Antibody variants against a PadR domain protein

We start with an antibody Fv that sits across helices, strands and loops of its target, a transcription regulator PadR N-terminal domain-containing protein from Gemmatimonadota. All structures and binding outcomes here are computer predictions rather than measurements.

The target sequence is: MSNTSFLAGTLELIVLQLLRAEPTNGYDLTLRIQAISNDVLNVNAGSLYPALYRLEQRGLLRATWEKSESGRRTKVYSVTTAGRSHLSEQLESWERFSGAVAAILRVT

The starting design is: VH: QVQLVQSGAEVKKPGASVKVSCKASGYKFTGHLTHWVRQAPGQGLEWMGYIFAADGNTKYNEKFRGKATMTSDTSASTAYMELSSLRSDDTAVYYCARRSFPYVGLAYWGQGTTVTVSS VL: DIVMTQSPSTLSASVGDRVTITCKASQDIEDWLAWYQQKPGKAPKLLISDASTLVSGVPSRFSGSGSGTEFTLTISSLQPDDFATYFCQQLPGESLTFGQGTKLEIK

In silico complex, binder last:
Amino acid sequence: MSNTSFLAGTLELIVLQLLRAEPTNGYDLTLRIQAISNDVLNVNAGSLYPALYRLEQRGLLRATWEKSESGRRTKVYSVTTAGRSHLSEQLESWERFSGAVAAILRVT
Amino acid sequence: QVQLVQSGAEVKKPGASVKVSCKASGYKFTGHLTHWVRQAPGQGLEWMGYIFAADGNTKYNEKFRGKATMTSDTSASTAYMELSSLRSDDTAVYYCARRSFPYVGLAYWGQGTTVTVSS
Amino acid sequence: DIVMTQSPSTLSASVGDRVTITCKASQDIEDWLAWYQQKPGKAPKLLISDASTLVSGVPSRFSGSGSGTEFTLTISSLQPDDFATYFCQQLPGESLTFGQGTKLEIK
């Protein structure tokens, strides 16, 4: 499967949305994106980890280290209070934007 | 619509094992964690752990490590929890549950499976 | 481990009363807290997410507040259907600990 191109800010919106629902490590997040989007969206490490870093730097995500059953440490991300507020604003904007685009594309 | 349907009640003797099933429908099973929660008679709720079916990743409450084993069958959209070396204090109702967007809590619950361990 | 302590353990009240149930966390959990209602023989029902967000379909007489270590669930005007046991739960990415429960009995 090819890597998915994202409109500016869309990957970050998807990341916040899914991490709001369930805190997740980066690898499992890629699997969740694929599953929920019915394999329409495919995200590689080259796109995902920079997005996670930017969101963490902005204080919208928090990360903790957890031990797996094998004893390896994994970095688990969760959404902060600031991240939830940002997500709410971005979801409202997305609803307006996507609704407008859909209406335009149906004009024939 | 999201549904979690669990296997029926079980009566077991001490030392036996039991495997409770939780069949998911109405959503992408591999996109969500399945949690297990127990409730002993007259007691509160205890979180036991979760499984992520897409890669088999599990997390256990330390209290249940070695007692419970969580697995899944993605082709059947079914999560399983096996309890080993049953004792009378394993008598409880066992629930599977899932979080629901946009909420952080467990919004979808199975109906519960009563496991009774008696001589 | 984060310990969740609920108070009171049992509460008796009349229809129409305003009731408040308290949950204290042993550590700062921001607003990562959920409230549940459970009736005998039934699975728990999620009422409140994020300490204060009312779940769709839950009556507006239920509300939640608090952040950090202290949280409250309030029922503004108690109805007969509200007879149940109530649980809080902390939800950070570690153990998902429940409070011990508060049984609400209607006089």
């Amino acid at each position: 499967m090819s890597n998915t191109s994202f409109l500016a800010g869309t990957l970050e919106l998807i990341v916040l949305q899914l991490l709001r629902a369930e805190p997740t490590n980066g690898y499992d997040l890629t699997l969740r994106i694929q599953a929920i989007s019915n394999d329409v969206l495919n995200v590689n490490a080259g796109s995902l980890y920079p997005a996670l870093y930017r969101l963490e730097q902005r204080g919208l995500l928090r990360a903790t280290w957890e031990k797996s059953e094998s004893g390896r440490r994994t970095k688990v991300y969760s959404v902060t209070t600031a991240g939830r507020s940002h997500l709410s604003e971005q979801l409202e904007s997305w609803e307006r934007f996507s609704g407008a685009v859909a209406a335009i594309l149906r004009v024939t | 619509q999201v549904q979690l349907v669990q296997s029926g009640a079980e009566v077991k003797k001490p030392g036996a094992s039991v495997k409770v099933s939780c069949k998911a429908s109405g959503y992408k099973f591999t996109g969500h964690l399945t949690h297990w929660v127990r409730q002993a008679p007259g007691q509160g709720l205890e979180w036991m752990g979760y499984i992520f079916a897409a890669d088999g990743n599990t997390k256990y409450n330390e209290k249940f490590r070695g007692k419970a084993t969580m697995t899944s069958d993605t082709s059947a959209s079914t999560a399983y929890m096996e309890l080993s070396s049953l004792r009378s204090d394993d008598t409880a109702v066992y629930y599977c549950a899932r979080r629901s967007f946009p909420y952080v809590g467990l919004a979808y619950w199975g109906q519960g499976t009563t496991v009774t361990v008696s001589s | 481990d984060i310990v969740m302590t609920q108070s009171p353990s049992t509460l008796s009240a009349s229809v129409g009363d305003r009731v408040t149930i308290t949950c204290k966390a042993s550590q700062d959990i921001e607003d990562w807290l959920a409230w549940y209602q459970q009736k005998p023989g039934k699975a728990p029902k999620l009422l409140i997410s994020d300490a204060s967000t009312l779940v769709s379909g839950v009556p507006s007489r239920f509300s939640g507040s608090g952040s950090g270590t202290e949280f409250t669930l309030t029922i503004s005007s108690l109805q007969p259907d509200d007879f149940a046991t109530y649980f809080c739960q902390q939800l950070p990415g570690e153990s998902l600990t429940f409070g011990q429960g508060t049984k609400l009995e209607i006089k």

Antibody residues carry H: for the heavy chain or L: for the light chain and are numbered sequentially along each, while target residues have no prefix. In CDR-H2, H:Phe52 lies against helical Asp28, Leu31 and Arg32, and CDR-H3 reaches Gln17, Ala21 and Glu22. The light chain faces a basic patch, where L:Glu30, L:Asp31 and L:Asp50 pair with Arg62, Arg84 and Arg20, respectively.

The first substitution, H:K59R in CDR-H2, is expected to reduce affinity sharply relative to the start. The lysine forms a salt bridge with Glu66 on a target strand. Arginine keeps the charge, and its larger, flatter tip may fit poorly, but this design cannot be placed reliably on the target, so that is a guess. We keep the lysine.

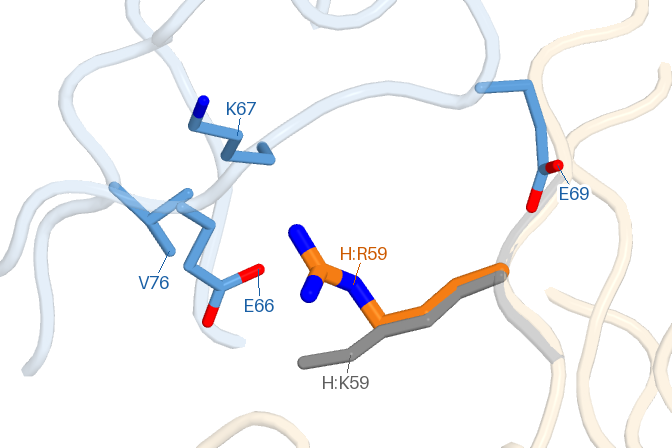
H:K59R is laid onto the earlier pose near Glu66 and Glu69, with the old side chain gray, the new one orange and target residues blue. Each close-up shows one of several predicted models, with close polar atoms joined by dashes; the text goes by what most predictions agree on, which may be fewer bonds.

In CDR-L3, L:E94T is expected to enhance affinity greatly. The original glutamate only grazes Glu66, another acid. Threonine hydrogen-bonds to Glu66 and rests against both it and Val76, while elsewhere H:His35 gains a hydrogen bond to Glu22. The likely benefit is that a repelling charge gives way to a small hydrogen-bond donor. This becomes the best design so far.

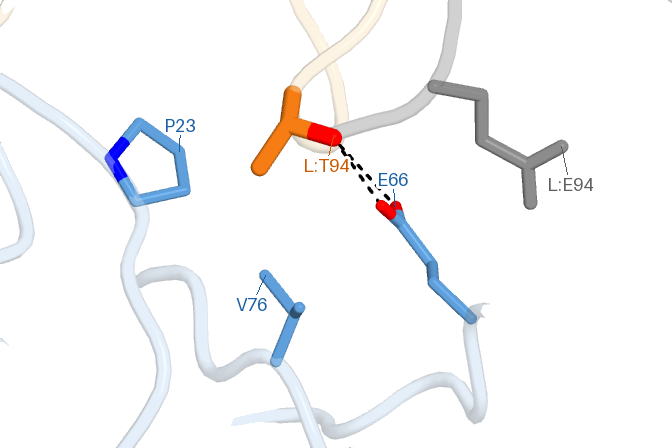
L:E94T is shown with Pro23, Glu66 and Val76, the old binder laid onto the new pose.

On that background, combining H:K28Q, H:N57T, L:D31N and L:W32Y is expected to reduce affinity severely. Beforehand, H:Lys28 touches Ala35, H:Asn57 hydrogen-bonds to Asp28, L:Asp31 pairs with Arg84, and L:Trp32 covers Ser78 and Val79. Losing a charge or shrinking a ring could each be costly, but with simultaneous changes and no trustworthy structure, we cannot assign blame. None is kept.

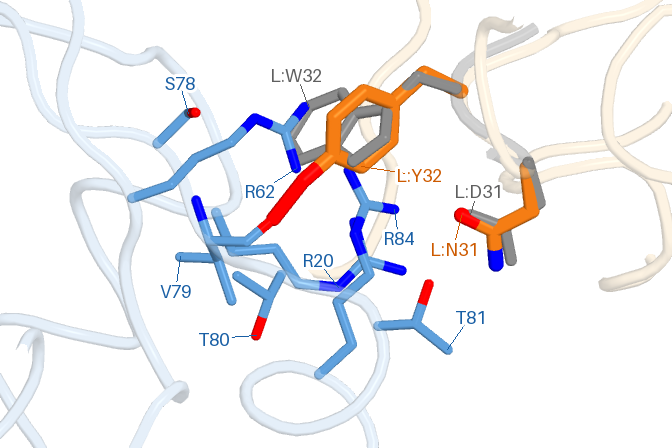
L:W32Y and L:D31N are shown with Ser78, Val79 and Arg84.

With H:F52Y in CDR-H2, the added hydroxyl is expected to reduce affinity by a wide margin. Phenylalanine lies along Asp28, Leu31 and Arg32, whereas the tyrosine design has no dependable binding geometry. The contacts therefore offer no explanation, and phenylalanine stays.

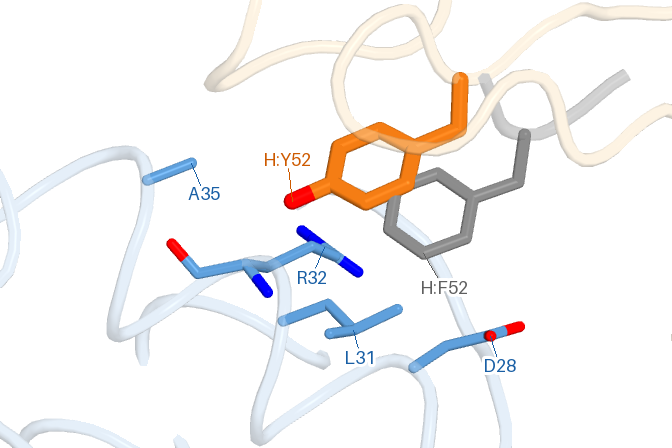
H:F52Y is shown with Asp28, Leu31 and Arg32.

Turning to CDR-H1, H:L33Y is expected to enhance affinity. Leucine contacts Glu22. Tyrosine keeps that contact, extends to Thr24 and Asp28, and hydrogen-bonds to Asp28, while H:Asp55 now meets Tyr27. A long ring with a polar tip seems well suited to spanning this loop and the acidic spot on the adjoining helix. It joins L:E94T in the best design so far.

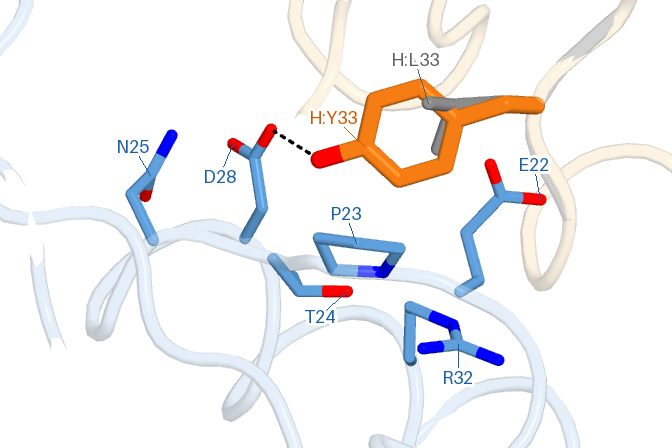
H:L33Y is shown with Glu22, Thr24 and Asp28.

Together, H:K28S, H:F101L, L:E30D and L:G93T are expected to reduce affinity. H:Ser28 gives up lysine's hydrogen bond to Asn38 for one to the Ala35 backbone, and touches Ile36. H:Leu101 contacts Gln17 and Ala21, where phenylalanine contacts Leu18 and Ala21. L:Asp30 retains the Arg62 salt bridge but loses a hydrogen bond to Thr81, and L:Thr93, like glycine, hardly reaches the target.

Some packing appears elsewhere, but H:Asp55 leaves Tyr27, and the hydrogen bonds from H:Asn57 to Asp28 and from H:Arg99 to the Ala21 backbone disappear. These scattered losses may outweigh the gains. We set the combination aside.

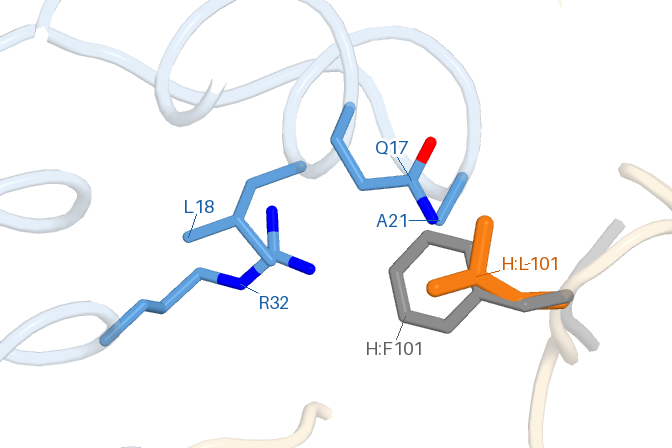
H:F101L, one substitution of this group, is shown with Gln17, Leu18 and Ala21.

Taken alone, H:F101L in CDR-H3 is expected to leave affinity about the same. Phenylalanine's packing against Leu18 and Ala21 gives way to glancing contacts, L:Trp32 shifts from Ser78 to Arg84, and H:Asp55 loses Tyr27. The aromatic ring seems dispensable, and its loss alone does not account for the previous result. The best design so far is unchanged.

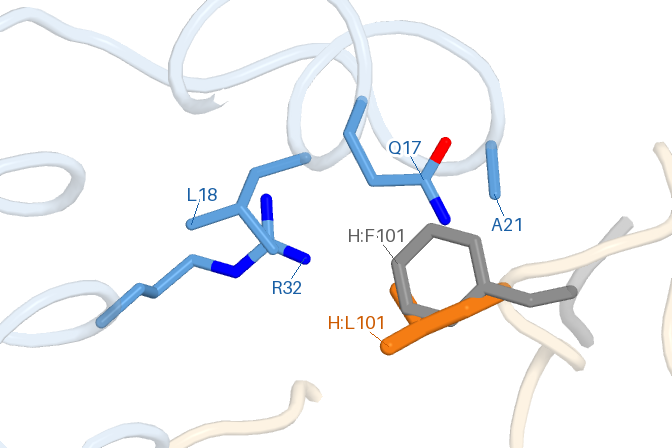
H:F101L is shown with Gln17, Leu18, Ala21 and Arg32.

In CDR-H1, H:G31D is expected to reduce affinity greatly. Glycine hydrogen-bonds to Arg32 through its backbone, bringing the loop close to the target helix. Aspartate might look like a partner for that arginine, but a side chain may crowd the approach or alter the loop's shape. The new design's placement is too uncertain to tell, and we retain glycine.

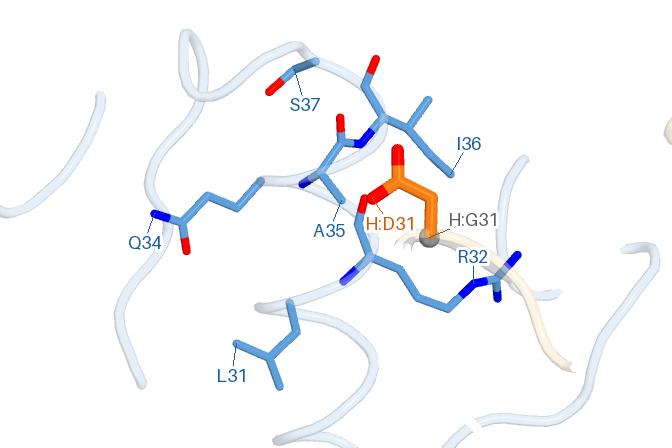
H:G31D is laid onto the earlier pose beside Leu31, Arg32, Ala35 and Ile36.

The combination of H:H32Y, H:D55S, H:T58I and H:F101N is expected to enhance affinity. H:Tyr32 settles against Ile36, which histidine only brushes. H:Asp55 sits near the like-charged Asp28, whereas serine hydrogen-bonds to it, keeping the Tyr27 contact but giving up Leu31. H:Ile58, like threonine, scarcely meets Glu69. H:Asn101 exchanges nonpolar packing for a hydrogen bond to the Gln17 backbone.

Relief of repulsion, added packing and new hydrogen bonds are all plausible contributors, though none is isolated. All four substitutions pass into the best design so far.

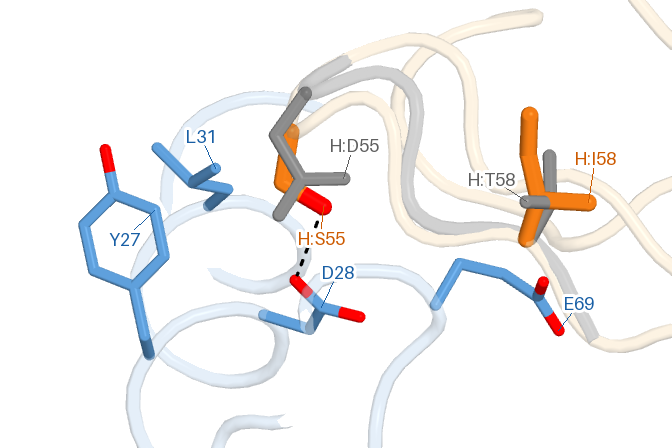
H:D55S and H:T58I are shown with Tyr27, Asp28, Leu31 and Glu69.

From there, H:Y103T in CDR-H3 is expected to have little effect on affinity. Tyrosine only skims Ala21, and threonine makes no consistent contact, which suggests a peripheral position. H:Asn101 picks up Ala21, while H:Tyr33 loses its packing against Asp28. We stay with tyrosine.

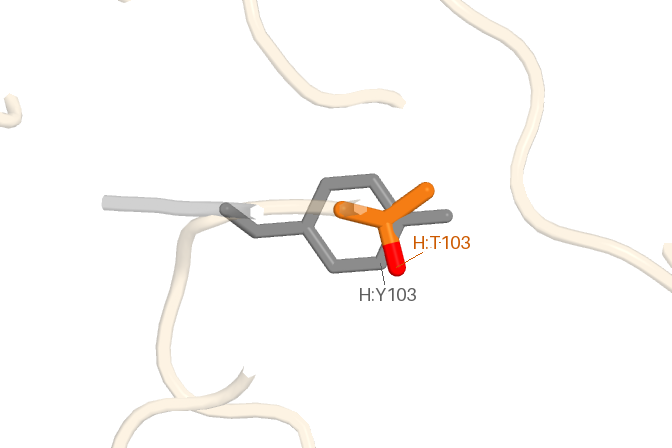
H:Y103T is shown, with no target residue near enough to draw.

Affinity is also expected to hold steady with H:K28T in CDR-H1. Threonine preserves the contact with Ala35 but drops the hydrogen bond to Asn38. Apparently neither that bond nor the positive charge contributes much here. The substitution is not carried forward.

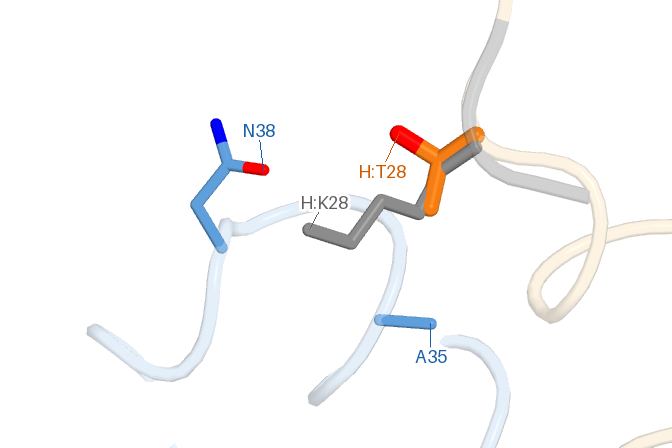
H:K28T is shown with Ala35 and Asn38.

In CDR-L1, L:E30D is expected to leave affinity essentially unchanged. Glutamate forms a salt bridge with Arg62, while the shorter aspartate this time only brushes Arg62 and Thr81. The bridge may be worth little, as is common for charge pairs that compete with water. Glutamate remains.

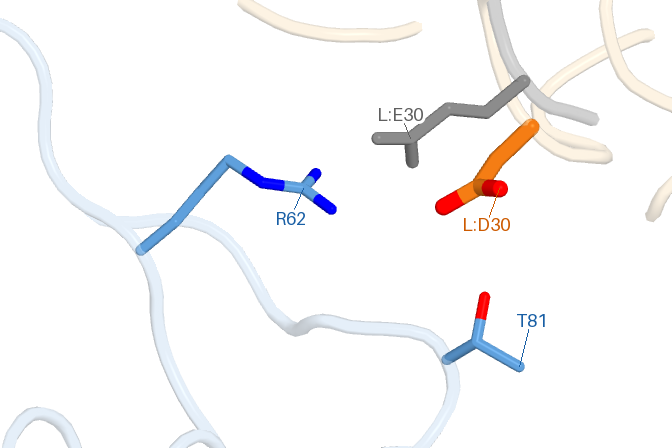
L:E30D is shown with Arg62 and Thr81.

Applied to the current background, H:F52Y is expected to preserve affinity. Tyrosine keeps phenylalanine's contacts with Asp28, Leu31 and Arg32 and adds a hydrogen bond to the Arg32 backbone, without evident benefit. Recall the large predicted loss from this same substitution earlier. The intervening changes, perhaps those at H:33 or H:55, may help accommodate the hydroxyl. We still keep phenylalanine.

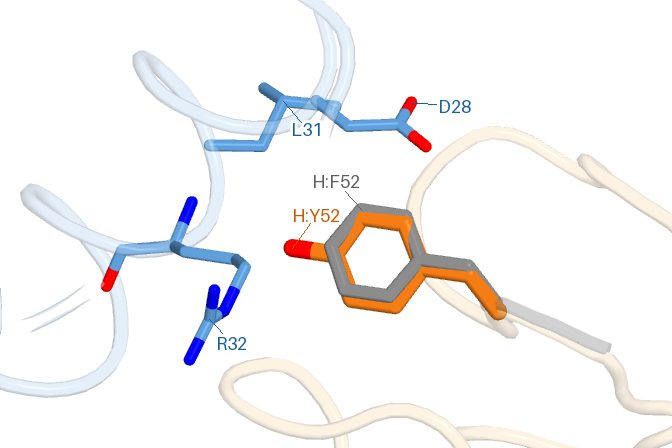
H:F52Y is shown beside Asp28, Leu31 and Arg32.

For H:S100R in CDR-H3, no appreciable change in affinity is expected. Serine and arginine both make only marginal contact with Ala21, so the new charge appears to find no partner. Serine stays.

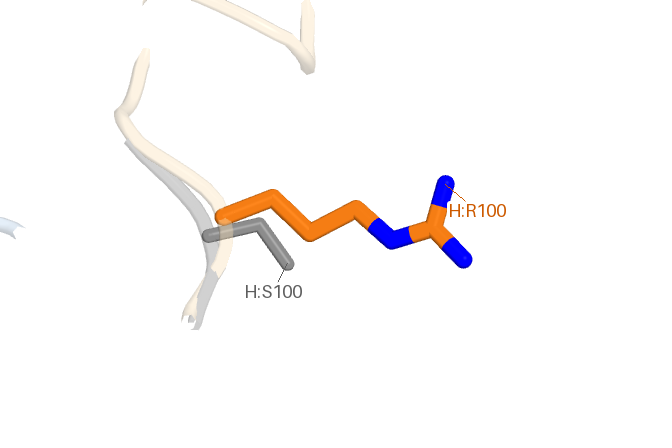
H:S100R is shown, with no target residue close enough to include.

In CDR-L2, L:D50N is expected to keep affinity roughly level. Aspartate forms salt bridges with Arg20 and Arg84, while asparagine retains only the packing against Arg84. Elsewhere, H:Pro102 gains packing with Arg20 and H:Arg99 loses it with Ala21. These contacts do not readily explain why the charge can go at so little cost. We keep aspartate.

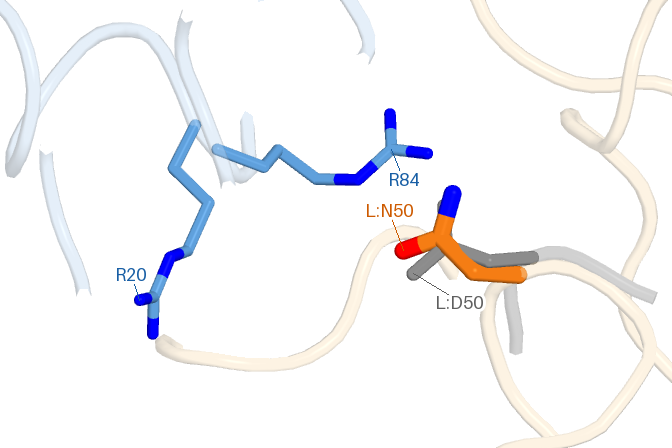
L:D50N is shown with Arg20 and Arg84.

On its own, H:K28Q is expected to make little difference to affinity. Glutamine reproduces lysine's contact with Ala35 and hydrogen bond to Asn38, although H:Arg99 loses its packing against Ala21. This makes H:K28Q a less likely culprit in the earlier combination, bearing in mind that the background differs. Lysine is retained.

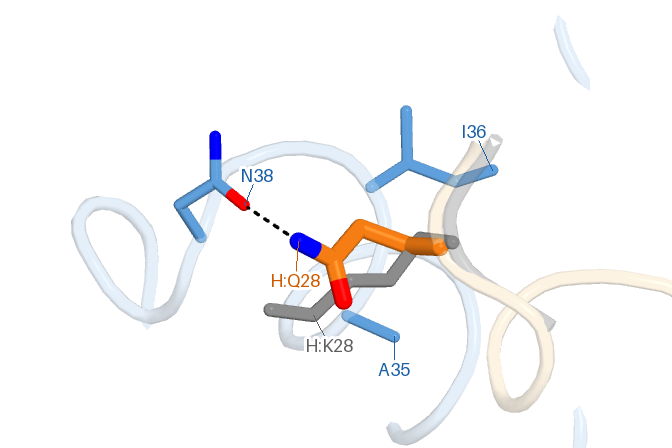
H:K28Q is shown with Ala35, Ile36 and Asn38.

The best design overall thus carries L:E94T, H:L33Y, H:H32Y, H:D55S, H:T58I and H:F101N. Together they are expected to enhance affinity greatly over the start, and the interface is predicted with confidence.

Its sequence is: VH: QVQLVQSGAEVKKPGASVKVSCKASGYKFTGYYTHWVRQAPGQGLEWMGYIFAASGNIKYNEKFRGKATMTSDTSASTAYMELSSLRSDDTAVYYCARRSNPYVGLAYWGQGTTVTVSS VL: DIVMTQSPSTLSASVGDRVTITCKASQDIEDWLAWYQQKPGKAPKLLISDASTLVSGVPSRFSGSGSGTEFTLTISSLQPDDFATYFCQQLPGTSLTFGQGTKLEIK

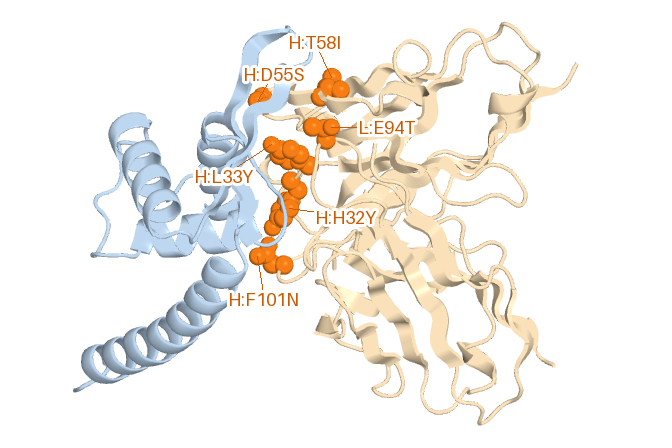
The whole final complex is shown with the target pale blue, the binder pale orange and the side chains that differ from the start as orange spheres.

So what does this target want from a binder? Along the helix from Tyr27 to Ile36, the predictions favor aromatic side chains at H:33 and H:52, glycine at H:31, and neutral hydrogen-bond donors around Asp28, supplied by H:Tyr33, H:Ser55 and H:Asn57. They also favor H:Tyr32 against Ile36 and H:Asn101 by the Gln17 backbone, though these, like H:Ser55, are supported only as part of a group. In the modelled complex, H:His35 and H:Arg99 hold Glu22. At Glu66, the preferred partners are lysine at H:59 and a small, uncharged threonine at L:94.

The light chain meets the target's arginines with acidic side chains, although shortening L:Glu30 or neutralizing L:Asp50 is tolerated, as are the single substitutions at H:28, H:100 and H:103. The predictions argue against placing an acid beside Glu66, and possibly beside Asp28, and against aspartate at H:31. They also favor caution with seemingly conservative changes: arginine is a poor stand-in for H:Lys59, and tyrosine can replace H:Phe52 in one background but not in another.